# A nanobody against an AraC family regulator

How does a nanobody hold a surface that is partly greasy and partly polar? Our target, an AraC family transcriptional regulator from Escherichia coli, presents helices and loops where hydrocarbon side chains lie among charges and backbone groups. A partner must cover the former without stranding the latter.

Target sequence: MLQRMTINAILKYIEDNIESVRVDINKLVRYSGYSRRYLQLLFKKHMGKTLGEYIQLRRVTRAAVLLRLTKLSINSVSERLLYDSQQTFTREFKKHTGYTPLQYRKMVYGFFSKNNRL

Starting nanobody: EVQLVESGGGLVQPGGSLRLSCAASGRSISSYDMGWFRQAPGQEREFVALILRRGFFKDYSDSAKGRFTISRDNAKNTVYLQMNSLKPEDTGVYFCAAFRNVNAADRYWGQGTQVTVSS

Predicted structure:
Amino acid sequence: MLQRMTINAILKYIEDNIESVRVDINKLVRYSGYSRRYLQLLFKKHMGKTLGEYIQLRRVTRAAVLLRLTKLSINSVSERLLYDSQQTFTREFKKHTGYTPLQYRKMVYGFFSKNNRL
Amino acid sequence: EVQLVESGGGLVQPGGSLRLSCAASGRSISSYDMGWFRQAPGQEREFVALILRRGFFKDYSDSAKGRFTISRDNAKNTVYLQMNSLKPEDTGVYFCAAFRNVNAADRYWGQGTQVTVSS
Repeated sequence: MLQRMTINAILKYIEDNIESVRVDINKLVRYSGYSRRYLQLLFKKHMGKTLGEYIQLRRVTRAAVLLRLTKLSINSVSERLLYDSQQTFTREFKKHTGYTPLQYRKMVYGFFSKNNRL
Repeated sequence: EVQLVESGGGLVQPGGSLRLSCAASGRSISSYDMGWFRQAPGQEREFVALILRRGFFKDYSDSAKGRFTISRDNAKNTVYLQMNSLKPEDTGVYFCAAFRNVNAADRYWGQGTQVTVSS
């Protein structure tokens, strides 16, 4: 019956686990019911990116939420999301958003903050 | 300069759906990060959704995540907000915004479209 996960189930698994543990592609392959090769092809076809690329995008997206909603330092955000270093985090964040984490925070604080009333 | 005009608002029952459109003119939205904001009576304007010009990146408020989807169509110079599973607390005026960088002077707003969720 449930021999294979749907694309949506795979996406939900990634989202549910992205902040608390490093998402394990090997476990995802086992749970999905697909071979590793087929899972990568299926995901690329439906999402336009590899599993790894998607996972990094979701991690950066979660970082953006933390930058907007908390006063955590850039280093603390990096550590919470399990980046190897703040430098690695900054590089990946800029790759996906076009902004450094600090620039992004300034943009969203200047835009959404009570102190910068629209 | 870019001008933004929102549309697609209206009255809808709880659980219903609406699709908001933000038509841009004067400049291509391909050069802008685009967002949706809303304001309920007596409340400050709040963030709903953001779509950056680069790549697949989207950001949502906690209240919007899972229910709303922001998208852009650069060929039509239009940004959309698909709103599903609407709740009374989603009621407000929805504004489209465009910005190119972190400078406040490069932020542009539409006039807003009213969304009312009521039985």

Every structure and binding outcome here is computed, and none has been measured. Numbering runs sequentially along each chain, without an antibody scheme. Each candidate carries changes to the binder and is compared with the baseline, the best design so far.

## The CDR2 face and its neighbours

In CDR2, Leu50 rests on target Tyr104, and Phe57 covers target Val60, Thr61, Ala64 and Thr97. True or false: p.Leu50Ile with p.Phe57His would boost predicted affinity? False; it goes down, and no reliable binding arrangement emerges. Histidine may be too polar for that patch, though isoleucine could share the blame.

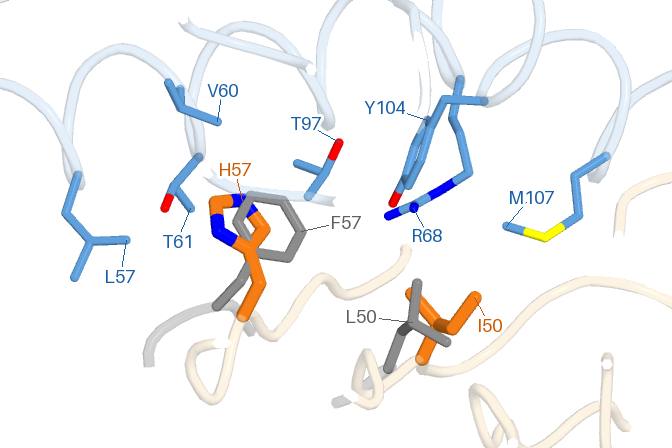
The changes p.Leu50Ile and p.Phe57His near target Val60, Thr61 and Tyr104, with old side chains gray, new ones orange and target residues blue. Here and below, any dashes link polar atoms that lie close in one sampled model; a bond that most other predictions lack is treated as absent in the text.

Asp33 in CDR1 hydrogen-bonds to target Tyr99. Does p.Asp33Tyr leave predicted affinity intact? No, it drops, and the binder's placement becomes uncertain. A bulky ring probably cannot reproduce the short carboxylate's bond.

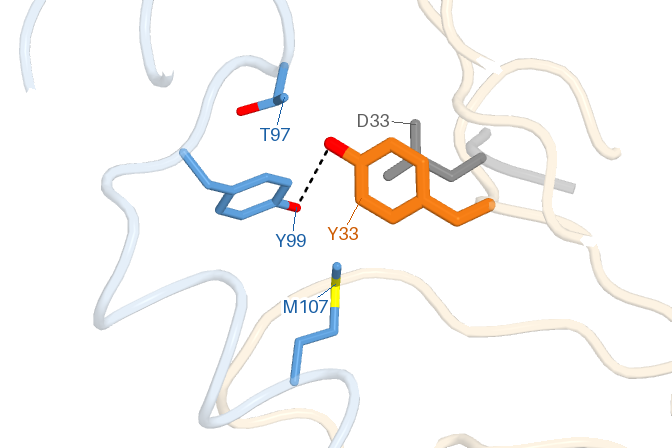
The change p.Asp33Tyr beside target Thr97, Tyr99 and Met107.

Asp59 in CDR2 forms a salt bridge with target Arg68 and a hydrogen bond with target Tyr104. Does p.Asp59Thr give the target a stronger predicted partner? No, a weaker one, with no dependable docking. Threonine can hydrogen-bond but has no charge to offer arginine, which plausibly explains the loss.

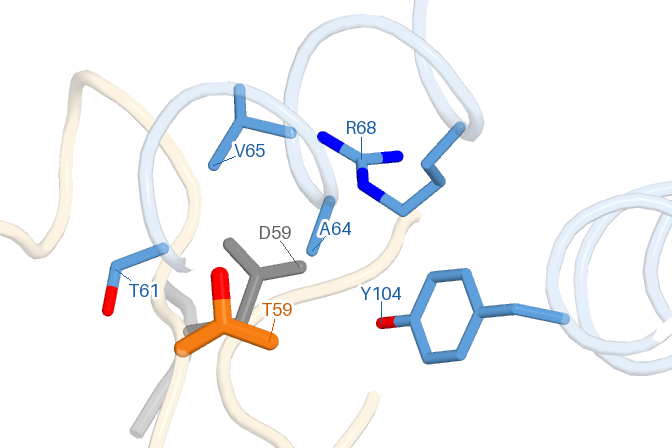
The change p.Asp59Thr near target Arg68 and Tyr104.

Phe57 lies on its helical patch, while Phe99 in CDR3 touches target Met107 and Phe111. True or false: p.Phe57Thr with p.Phe99Val would raise computed affinity? False; it falls, and the complex is poorly defined. Shrinking both rings presumably sacrifices packing, but we cannot separate their effects.

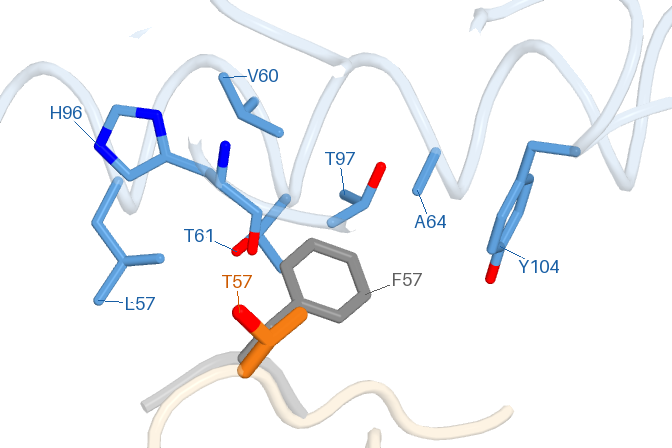
The change p.Phe57Thr near target Val60, Thr61 and Ala64, with the variant laid onto the earlier design's pose.

Consider Phe57's packing and Asp59's polar bonds together. Does predicted affinity survive p.Phe57Leu with p.Asp59Val? No, it declines, and the model cannot settle on an orientation. Leucine stays greasy, but valine cannot pair with target Arg68; either change could be responsible.

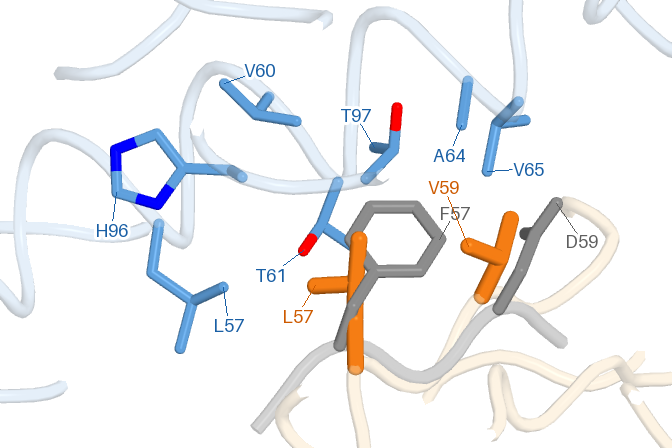
The changes p.Phe57Leu and p.Asp59Val near target Val60, Thr61 and Ala64.

Val102 in CDR3 touches target Met107, away from Phe57's patch. Does p.Phe57Gly with p.Val102Phe make a stronger partner in the model? No, a weaker one, without a trustworthy fit. Glycine strips away a packing side chain, and a ring added elsewhere apparently does not compensate.

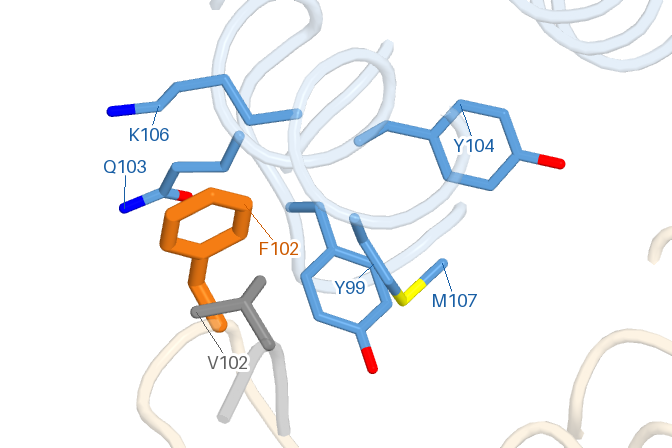
The change p.Val102Phe near target Tyr99, Gln103 and Met107.

Leu52 in CDR2 meets target Thr97. Arg107 in CDR3 bonds to the backbone of target Gly110 and leans on target Phe111. True or false: p.Leu52Met with p.Arg107Gly would improve predicted affinity? False; it decreases, and the binding position is unresolved. Losing arginine's contacts could matter, as could methionine's flexibility. The starting design remains the baseline.

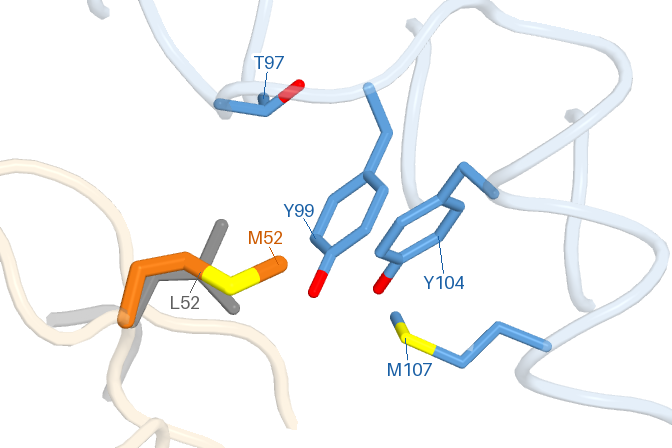
The change p.Leu52Met near target Thr97, Tyr99 and Tyr104.

## Around the CDR2 turn

Gly55 makes no lasting contact with the target. Does p.Gly55Asn leave predicted affinity where it was? No, it rises greatly, and this becomes the baseline. Asn55 hydrogen-bonds to the backbone of target Lys95 and His96, probably anchoring the turn at the end of a helix.

The wider interface shifts too. Binder Asp33 now packs against target Tyr99, and binder Phe47 and Leu50 reach target Phe111. Framework residues Phe37 and Trp109 lose touch with target Phe112 and Phe111, respectively.

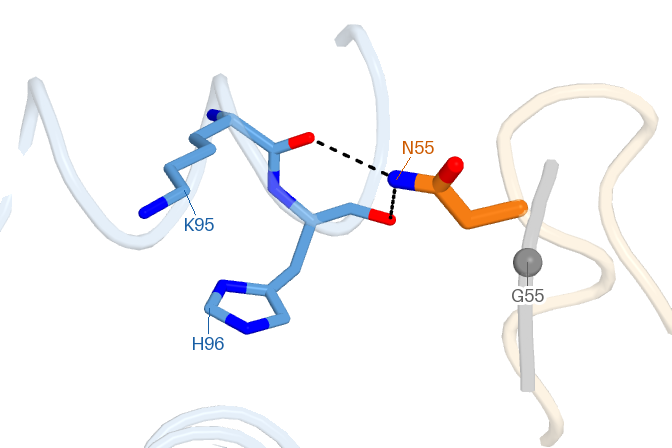
The change p.Gly55Asn beside target Lys95 and His96.

Leu52 now nestles against target Thr97 and Tyr99. Does p.Leu52Phe offer a stronger predicted partner? No, a far weaker one, and no convincing complex forms. The space may be too tight for a rigid ring.

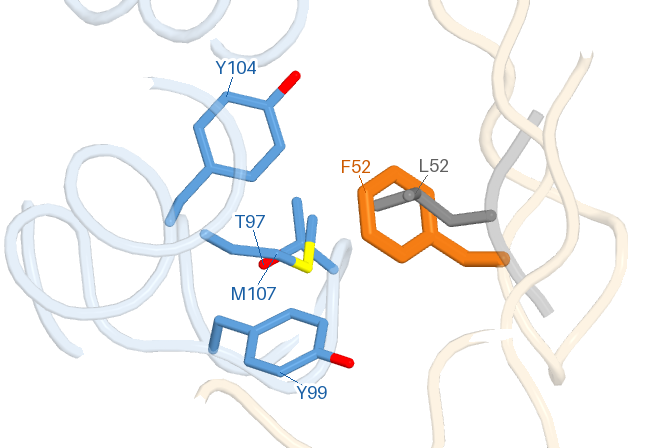
The change p.Leu52Phe among target Thr97, Tyr99, Tyr104 and Met107.

Arg54 only grazes target His96, Thr97 and Gly98. True or false: p.Arg54Lys would boost computed affinity? True, it goes up, and we carry the change forward. Lys54 packs against target Thr97 and Gly98. It keeps the positive charge, and its slimmer tip perhaps lets it lie closer.

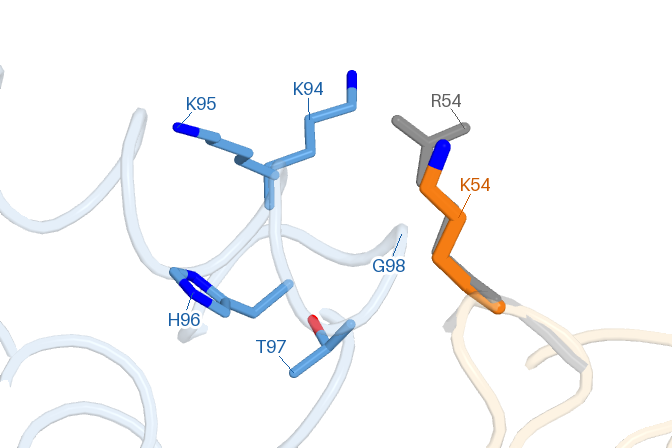
The change p.Arg54Lys beside target His96, Thr97 and Gly98.

## CDR3 and the neighbouring CDR2 side chains

Arg53 in CDR2 brushes target Tyr99. Arg107 bonds to the backbone of target Met107 and Gly110 and rests against target Gly110 and Phe111. Does p.Arg53Tyr with p.Arg107Trp preserve predicted affinity? No, it drops steeply, leaving the geometry in doubt. Two aromatic rings may be poor substitutes for flexible hydrogen-bond donors, though neither change is tested alone.

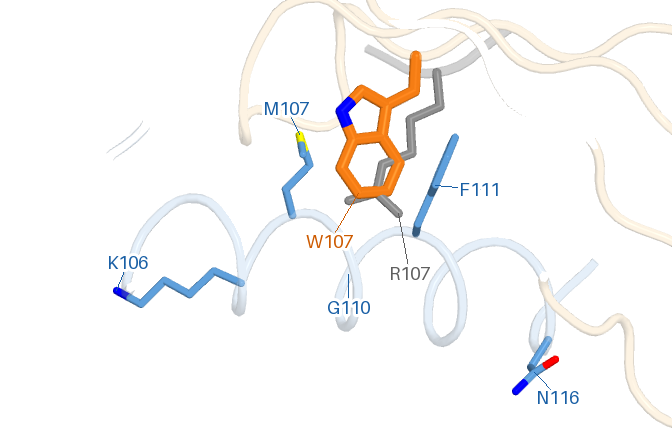
The change p.Arg107Trp near target Met107, Gly110 and Phe111.

In this baseline, Leu52 touches target Thr97, Tyr99 and Tyr104. Does p.Leu52Trp supply a stronger partner in the model? No, a much weaker one, which cannot be placed with confidence. As with phenylalanine, crowding seems likely.

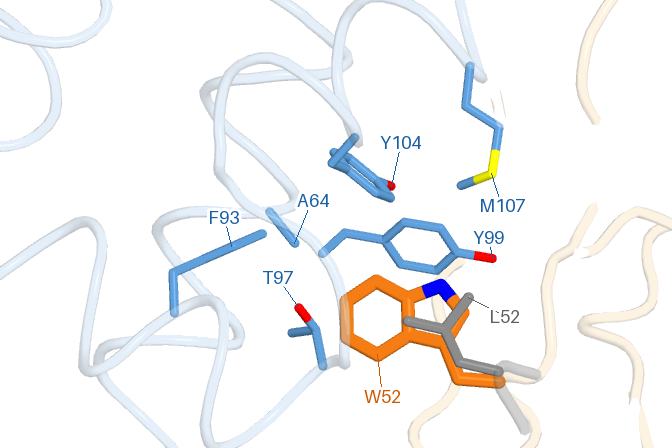
The change p.Leu52Trp among target Thr97, Tyr99 and Tyr104.

Binder Phe99 now touches just target Phe111, and Ala104, also in CDR3, has no persistent contact. True or false: p.Phe99Trp with p.Ala104Phe would increase predicted affinity? True, it increases, and both enter the baseline. Trp99 spans target Met107 and Phe111, while Phe104 covers target Gly110 and Phe111. Elsewhere, binder Arg53 gains a hydrogen bond to target Tyr99, and binder Leu50 leaves target Tyr104. The larger rings probably bury more nonpolar surface, but the credit belongs to the pair.

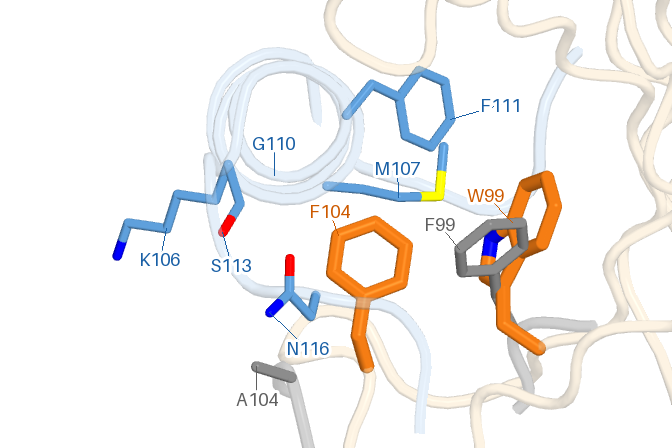
The changes p.Phe99Trp and p.Ala104Phe near target Met107, Gly110 and Phe111.

## CDR2 from the turn to its flanks

Arg53 bonds to target Tyr99, and Lys54 lies along target Thr97 and Gly98. Does p.Arg53Ile with p.Lys54Leu leave computed affinity intact? No, it falls sharply. Ile53 makes no stable contact, while Leu54 touches target His96 and Thr97. Binder Phe47 and Leu50 lose target Phe111, and binder Phe104 loses target Gly110. Replacing both charged residues with hydrocarbon seems to unsettle packing well beyond the turn.

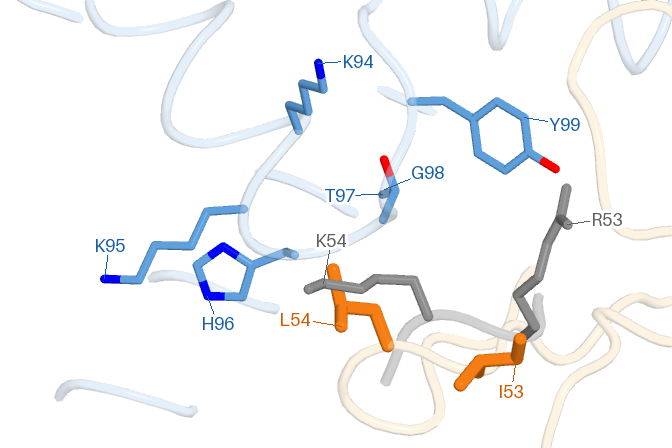
The changes p.Arg53Ile and p.Lys54Leu near target His96, Thr97 and Tyr99.

Leu52 sits against target Thr97 and Tyr99. Does p.Leu52Asn give a stronger predicted partner? No, a far weaker one. Asn52 bonds to the backbone of target His96 and Thr97, and binder Asn55 gains packing on target His96. However, binder Arg53 loses its hydrogen bond and binder Lys54 its packing. The new bonds apparently cannot repay the lost nonpolar fit and disturbed neighbours.

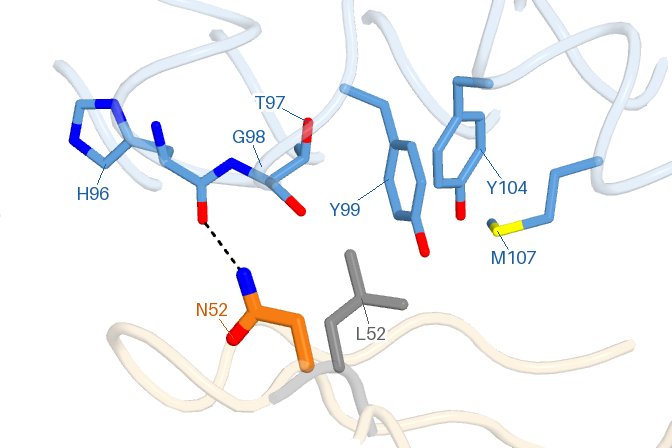
The change p.Leu52Asn near target His96, Thr97 and Tyr99.

Leu50 touches target Phe111, and Asp59 still engages target Arg68 and Tyr104. True or false: p.Leu50Ile with p.Asp59His would strengthen predicted binding? False; it weakens greatly. Ile50 keeps its contact, and His59 packs against target Ala64, Val65, Arg68 and Tyr104, still hydrogen-bonding to the tyrosine. Yet the salt bridge disappears, as does binder Tyr60's backbone bond to target Arg68. Those losses are the likely cost, although isoleucine may contribute.

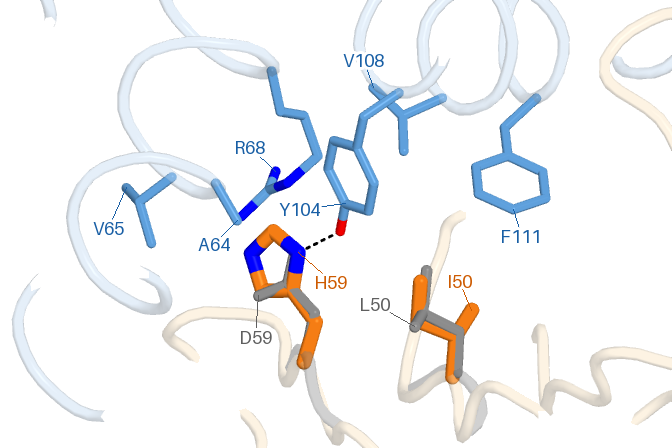
The changes p.Leu50Ile and p.Asp59His near target Arg68, Tyr104 and Phe111.

Take Arg53 alone, with its bond to target Tyr99. Does p.Arg53Ser maintain predicted affinity? No, it drops. Ser53 holds no steady contact, presumably because it is too short. Binder Phe47 trades target Phe111 for Phe112, and binder Leu50 loses target Phe111 as binder Trp109 regains it.

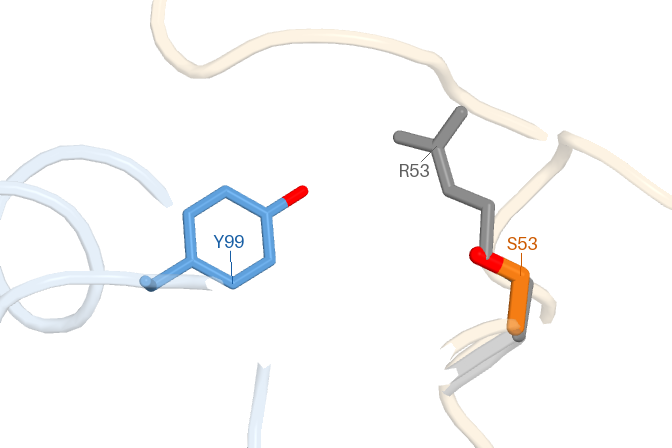
The change p.Arg53Ser beside target Tyr99.

## The whole interface

The best design carries p.Arg54Lys, p.Gly55Asn, p.Phe99Trp and p.Ala104Phe. It is predicted to bind far better than the starting nanobody, with a confidently modelled interface.

Final nanobody: EVQLVESGGGLVQPGGSLRLSCAASGRSISSYDMGWFRQAPGQEREFVALILRKNFFKDYSDSAKGRFTISRDNAKNTVYLQMNSLKPEDTGVYFCAAWRNVNFADRYWGQGTQVTVSS

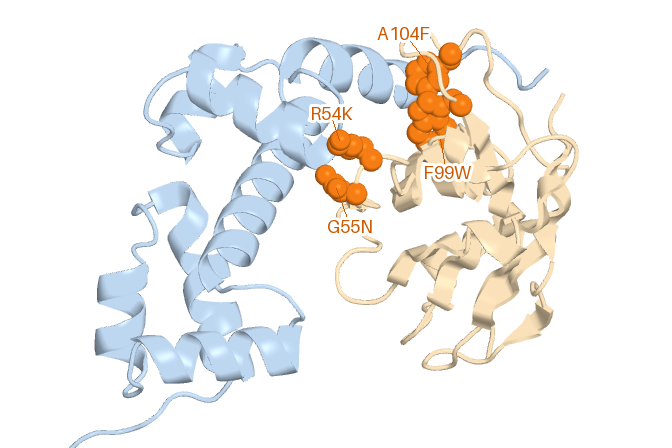
The final complex, with the target pale blue, the binder pale orange and side chains that differ from the start as orange spheres.

So what does this target want? At the CDR2 turn, the predictions favor Asn55 bonding to the backbone of target Lys95 and His96, with Lys54 lying along target Thr97 and Gly98. They favor a long donor at binder position 53 and aspartate at 33, both bonding to target Tyr99. Binder position 59 appears to need a negative charge for target Arg68.

For packing, the predictions favor leucine at binder position 52 and aromatic bulk in CDR3, where Trp99 and Phe104 together surround target Phe111 with binder Phe37, Phe47 and Leu50. Binder Phe57 seems worth keeping over target Val60, Thr61 and Ala64, though it is only ever changed alongside another residue.

The predictions argue against a ring or a polar amide at binder position 52, tyrosine at 33, shortening Arg53 and removing the charge at 59. New contacts are a poor bargain here when they displace the ones that appear to hold the binder in place.